# Side-chain substitutions in a minibinder against an Hpt domain protein

The starting design is a 90-residue helical minibinder, modelled against an Hpt domain-containing protein from Euryhalocaulis.

Target: MDEDEARRSTEQAIALFRSRFIERCANDAEAVRAWRKGRLSDDQDIISRLHKLAGLAGTFGFPELGREAAGIEDALSDGDEVSDAAWDSFLTRVDDVVSGSEDPVQGNPGE

Starting design: SLREAIEFIKATLRVLVEEFRRRLKGPLITEEERKRIYREAAIEAARRLGPETLKYAPAVLEFLNRIIPSSDPREIYRSLKAFLELAEEV

Co-folded model of the target and the binder:
Amino acid sequence: MDEDEARRSTEQAIALFRSRFIERCANDAEAVRAWRKGRLSDDQDIISRLHKLAGLAGTFGFPELGREAAGIEDALSDGDEVSDAAWDSFLTRVDDVVSGSEDPVQGNPGE
Amino acid sequence: SLREAIEFIKATLRVLVEEFRRRLKGPLITEEERKRIYREAAIEAARRLGPETLKYAPAVLEFLNRIIPSSDPREIYRSLKAFLELAEEV
Repeated sequence: MDEDEARRSTEQAIALFRSRFIERCANDAEAVRAWRKGRLSDDQDIISRLHKLAGLAGTFGFPELGREAAGIEDALSDGDEVSDAAWDSFLTRVDDVVSGSEDPVQGNPGE
Repeated sequence: SLREAIEFIKATLRVLVEEFRRRLKGPLITEEERKRIYREAAIEAARRLGPETLKYAPAVLEFLNRIIPSSDPREIYRSLKAFLELAEEV
């Protein structure tokens, strides 16, 4: 009873955190688009956003998004070019997550 | 309550971020050591918030072990820090 209520409250808290993750994805996509258009000049902000997103995405059931974010982060950190195709894939996946068109993966976010 | 569960999760994350910050140059850890570290952090969170909050630990530990099951302290730290930053906004 008391433990059942505590578990339910914990599950509700986790759902709120997932909702905040979705909100973060939307904000990050907006920042990336503005940065790519030259409206923002802070390269380290974009790398930081990708780093945090890579750390969170698998946690909330979006491992492909996390892998794409990590790949782009690594390329930017190394000074390598990121193709338009890689950016488009990443941004489309973010949009699908935000819109609910991509559902979270059940099971193991790690191995 | 919902607010209490949120605060317990945040406190547990703060303890874990501190612990894994110290482990950034440390070796890979076993699943058993990860589970122990997570459990000890939940106990410390309850010490900070009040022992009644320990009732939230079973579900929180199940969640954390499922979503951050890595053996690499660098990966764990990155995930925990990102999660804490997200959680602090709630």

Three binder helices meet the target. Helix 1 lies along target Ser9, Gln12, Ala13 and Phe17, while helix 3 runs past target Ala6, Arg7, Thr10, Ile14 and Thr59. Helix 4 sets Phe83 and Leu86 against a hydrophobic patch that includes target Phe17, Leu56 and Phe60, with salt bridges alongside.

All structures and effects on binding described here come from computation, not experiment. Each design is built from and compared with the baseline, the best design so far. Substitutions always refer to the binder.

## Design 1: K55L/E85A

With K55L/E85A, predicted binding is unchanged. On helix 3, Lys55 packs against target Ala6, and leucine extends that contact to Met1, Asp2 and Glu3. On helix 4, alanine gives up the salt bridges from Glu85 to target Arg24 and Lys52. Either both changes matter little or they offset each other.

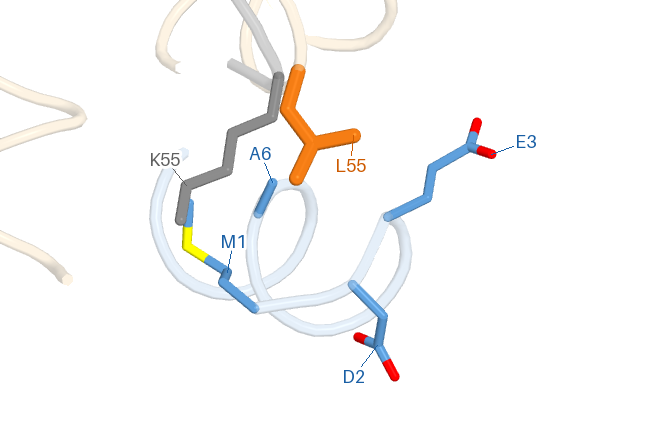
K55L beside target Met1, Asp2, Glu3 and Ala6, with the old side chain gray, the new one orange and target residues blue. Dashes in these pictures mark polar contacts in a single prediction; only those that persist from model to model count as bonds in the text.

## Design 2: A5H/L86M

A5H/L86M is predicted to impair binding. Histidine on helix 1 adds hydrogen bonds to target Ser9 and Thr10, and methionine keeps the contacts of Leu86 while reaching target Phe17. However, binder Ile6 loses target Ala13, and binder Lys55 and Tyr56 lose target Ala6. The bulkier histidine may unseat its neighbors, though neither substitution is tested alone.

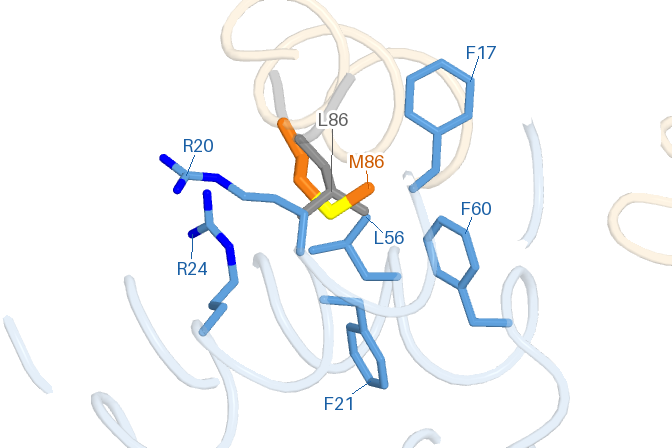
L86M among target Phe17, Arg20, Phe21, Leu56 and Phe60.

## Design 3: A82W/E85L

A82W/E85L is predicted to be harmless but brings no gain. Tryptophan retains the packing of Ala82 on target Lys52 and Leu56 and adds His51, while Leu85 makes no lasting contact. Binder Arg78 loses target His51, and Ser79 its hydrogen bond to target Gly55, so the large ring seems to trade one contact for another.

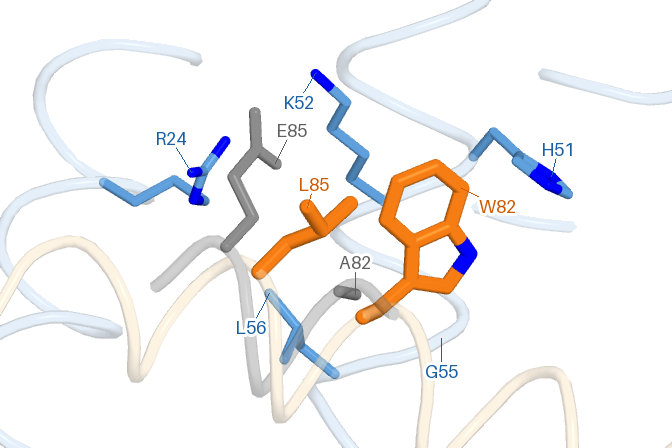
A82W/E85L near target Arg24, His51, Lys52 and Leu56.

## Design 4: F63Y/S70T

Predicted binding stays level with F63Y/S70T. Tyrosine on helix 3 rests on target Ile14 as phenylalanine does, and neither serine nor threonine at loop position 70 engages the target. Binder Glu85 loses its salt bridge to target Arg24 at no evident cost.

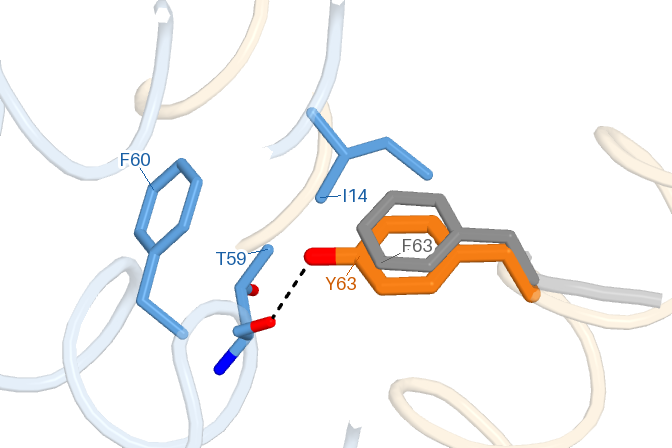
F63Y with target Ile14, Thr59 and Phe60.

## Design 5: E85R/L86R

E85R/L86R is predicted to destabilize the complex severely. Arg85 replaces two salt bridges with a positive charge near target Lys52. Arg86 approaches the likewise positive target Arg24 and gives up leucine's packing on Arg20, Phe21 and Phe60. Charge repulsion and lost hydrophobic contact probably both contribute.

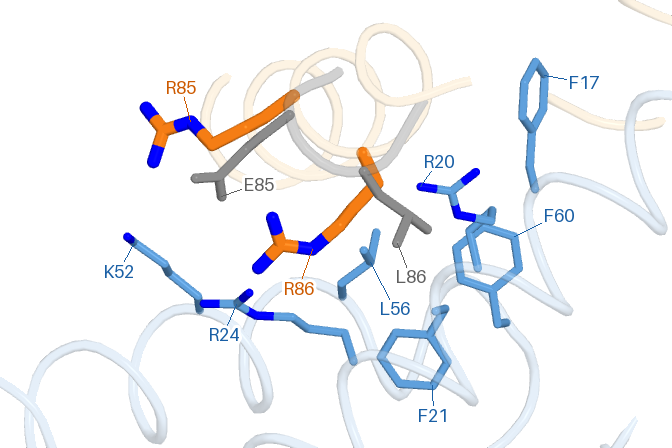
E85R/L86R facing target Phe21, Arg24, Lys52, Leu56 and Phe60.

## Design 6: I9A/K55F

I9A/K55F leaves predicted binding about the same. Despite its smaller size, Ala9 on helix 1 still touches target Phe17, while Phe55 exchanges target Ala6 for Met1. Both positions appear tolerant of different side chains.

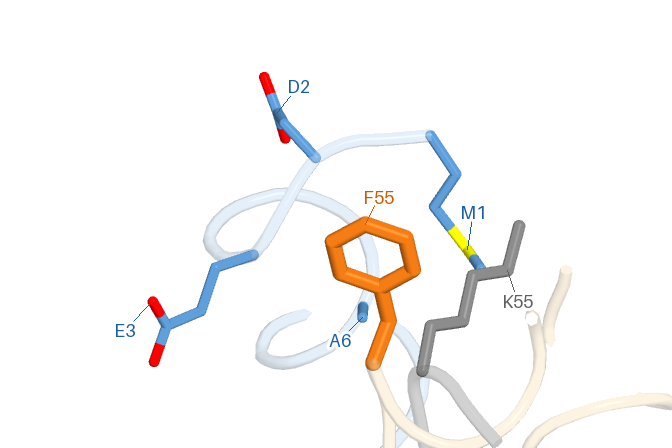
K55F near target Met1, Asp2, Glu3 and Ala6.

## Design 7: A59E/F63M

The predicted effect of A59E/F63M is neutral. Glu59 on helix 3 keeps alanine's packing on target Arg7 and Thr10 but nears the negative target Glu11, and binder Glu62 loses its salt bridge to Arg7. Methionine preserves the contact with target Ile14, suggesting that position 63 needs no ring.

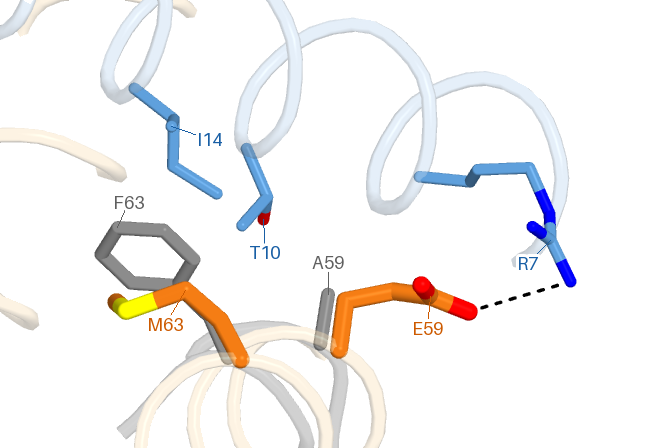
A59E/F63M against target Arg7, Thr10 and Ile14.

## Design 8: F63Y/A87S

Predicted binding is also unchanged by F63Y/A87S. This time Tyr63 adds a hydrogen bond to the backbone of target Thr59, without apparent benefit. On helix 4, serine is close to alanine in size and keeps its contact with target Phe17.

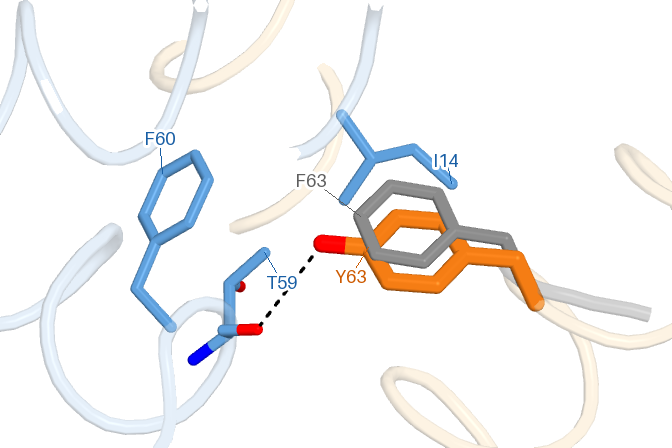
F63Y alongside target Ile14, Thr59 and Phe60.

## Design 9: P58K/F63I

P58K/F63I is predicted to improve binding and becomes the baseline. Pro58 only grazes target Arg7, whereas lysine forms a salt bridge with target Glu3, despite lying near that arginine. Removing proline may also favor a regular helix 3. Ile63 stays on target Ile14, which binder Ile9 now reaches too, and binder Arg66 and Ile67 gain contacts with the target's C-terminal tail. The share of each substitution is unresolved.

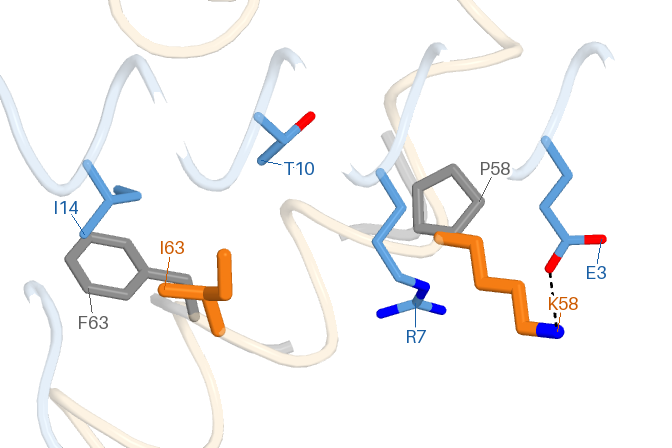
P58K/F63I with target Glu3, Arg7, Thr10 and Ile14.

## Design 10: Y56L/E85Y

Y56L/E85Y makes no clear difference to predicted binding. Leucine on helix 3 keeps tyrosine's contact with target Ala6 and adds Met1. Tyr85 packs on target Lys52 in place of the glutamate's salt bridges, which again seem dispensable.

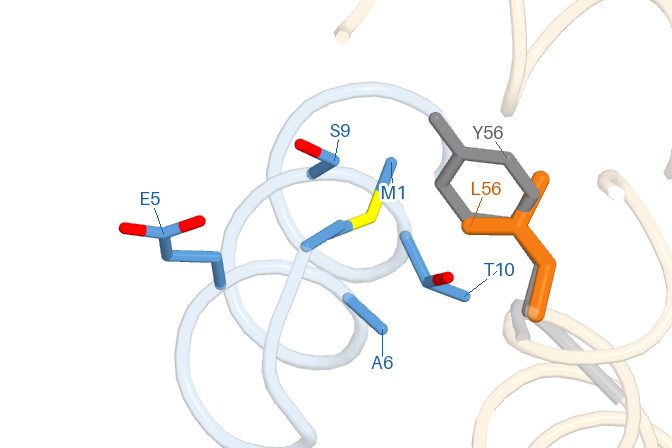
Y56L beside target Met1, Ala6, Ser9 and Thr10.

## Design 11: K55L/I67G

K55L/I67G is predicted to stabilize the complex and replaces the baseline. Leu55 packs on target Met1, relinquishing lysine's contact with Ala6 and its salt bridge to Asp2. At the end of helix 3, glycine exchanges isoleucine's packing on target Thr59 and Pro109 for a backbone-to-backbone hydrogen bond with Thr59. Binder Arg78 and Ser79 gain packing on target Ala54 and Gly55, respectively.

Removing a side chain may let the backbones approach more closely. The neutral result of Design 1, which also carries K55L, points toward the glycine, but the differing backgrounds prevent firm attribution.

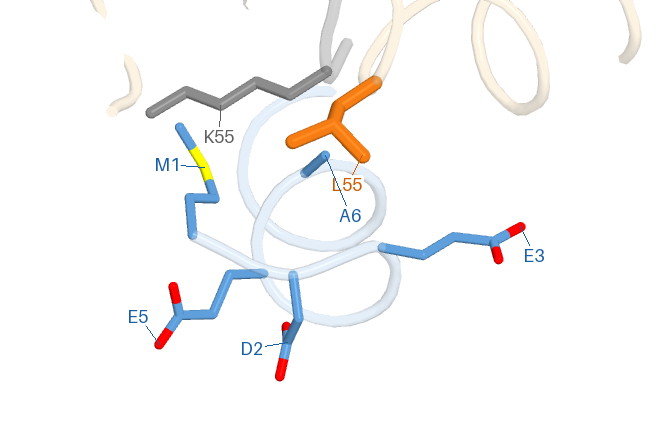
K55L next to target Met1, Asp2, Glu3 and Ala6.

## Design 12: A59D/R66K

Predicted binding holds steady with A59D/R66K. Aspartate keeps alanine's packing and adds a salt bridge to target Arg7, while position 66 moves from brushing target Gly107 to packing on Gln106. An exposed ion pair may earn little because water already solvates both charges well.

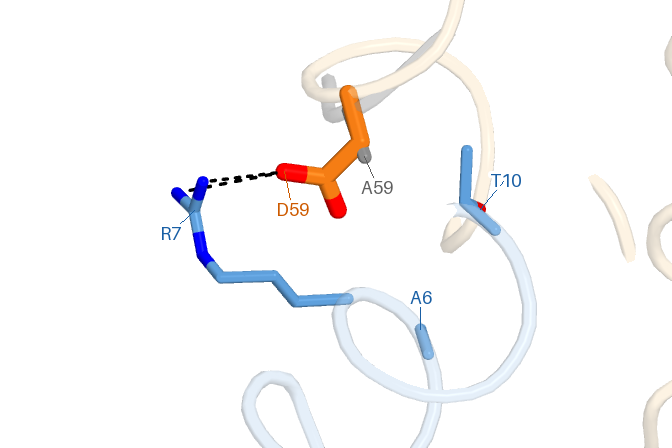
A59D near target Ala6, Arg7 and Thr10.

## Design 13: I68N/S79Y

I68N/S79Y is predicted to be neither helpful nor harmful. Asparagine in the loop loses the packing of Ile68 on target Thr59. On helix 4, Tyr79 replaces serine's hydrogen bond to target Gly55 with one to Thr59 and reaches Leu56, perhaps compensating.

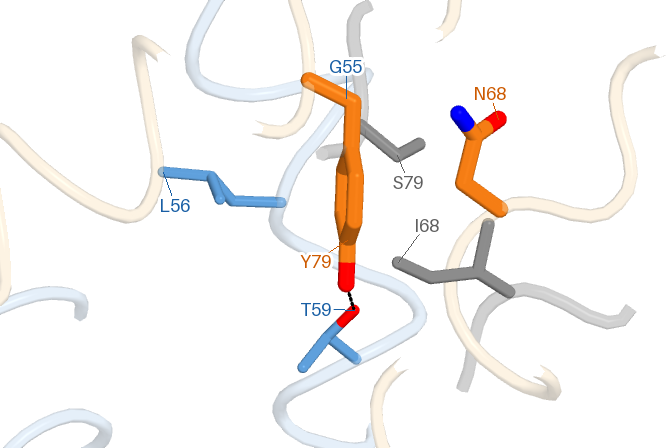
I68N/S79Y around target Gly55, Leu56 and Thr59.

## Design 14: I68H/A87L

With I68H/A87L, predicted binding is sharply reduced. His68 loses target Thr59, but so does the tolerated asparagine, which directs suspicion to position 87. Leu87 still touches target Phe17, and its backbone gains a hydrogen bond to Arg20, yet binder Ile6 and Ile9 lose target Ala13 and Phe17, respectively. Leucine may crowd a space that accommodates alanine or serine.

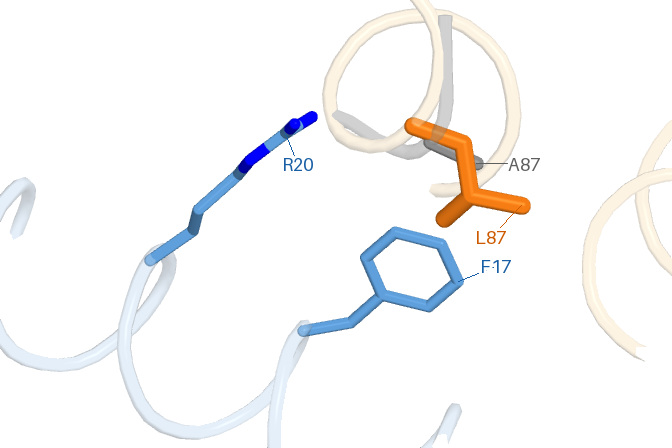
A87L against target Phe17 and Arg20.

## Design 15: A59H/E62K

A59H/E62K leaves predicted binding essentially unchanged. Histidine adds target Ala6 to alanine's contacts with Arg7 and Thr10. Lys62 on helix 3 abandons the salt bridge to target Arg7, so that pairing appears optional.

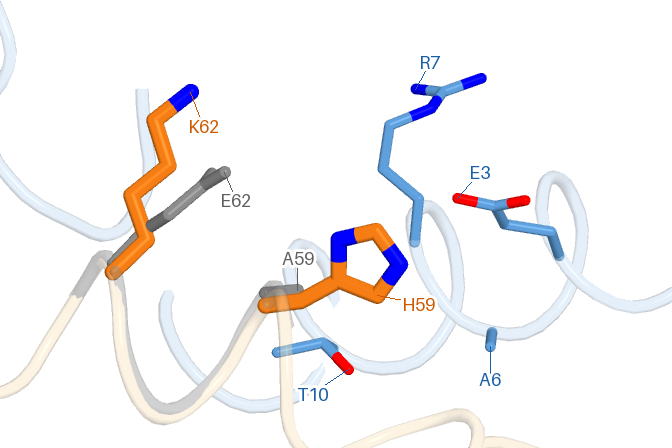
A59H/E62K near target Glu3, Ala6, Arg7 and Thr10.

## Design 16: A5L/E62I

A5L/E62I is predicted to be very harmful. Ile62 loses the salt bridge to target Arg7, a loss tolerated in Design 15. Leu5 still touches target Ser9, but binder Ile6, Tyr56 and Lys58 lose target Ala13, Ala6 and Glu3, respectively. The resemblance to Design 2 suggests that bulk at position 5 displaces the surrounding helices.

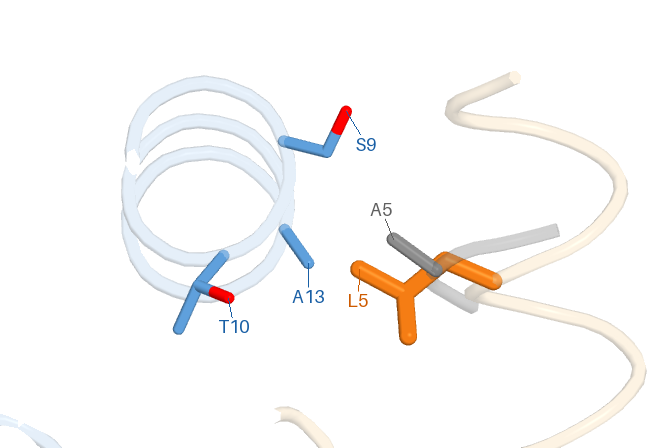
A5L with target Ser9, Thr10 and Ala13.

## Design 17: A82S/L86A

A82S/L86A is predicted to impair binding greatly. Ser82 keeps target Leu56 and adds Gly55. Whereas Leu86 packs on target Phe17, Arg20, Phe21, Leu56 and Phe60, alanine scarcely reaches even Leu56. Leaving this hydrophobic site unfilled is the likeliest cause.

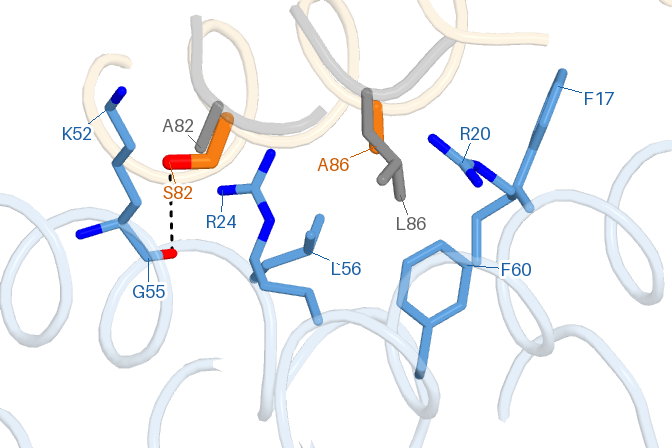
A82S/L86A facing target Phe17, Arg20, Gly55, Leu56 and Phe60.

## The final design

The best design is Design 11, which carries K55L/P58K/F63I/I67G, all on helix 3. Its predicted binding is greatly improved over the start, and its interface is modelled with confidence.

Final design: SLREAIEFIKATLRVLVEEFRRRLKGPLITEEERKRIYREAAIEAARRLGPETLLYAKAVLEILNRGIPSSDPREIYRSLKAFLELAEEV

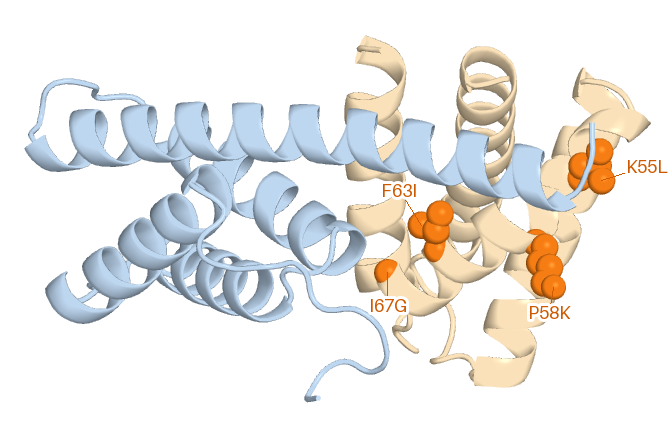
The final complex, with the target pale blue, the binder pale orange and the side chains that differ from the start as orange spheres.

## What the target wants from a binder

The predictions favor hydrophobic packing on the target patch formed by Phe17, Phe21, Leu56 and Phe60. Binder Leu86 appears to be the anchor, flanked by Phe83, which is never varied. Every design replacing Leu86 fares worse, although each carries a second substitution.

Small residues are favored at binder positions 5 and 87, opposite target Ser9 and Phe17. On helix 3, the preferred combination is Leu55 against target Met1, Lys58 paired with Glu3, Ile63 on Ile14, and Gly67 hydrogen-bonded to the Thr59 backbone. Binder positions 55, 59, 63 and 82 accept varied side chains, and the salt bridges from positions 62 and 85 appear expendable.

The predictions argue against enlarging positions 5 and 87, shrinking Leu86, or placing arginines at 85 and 86 opposite target Arg24 and Lys52.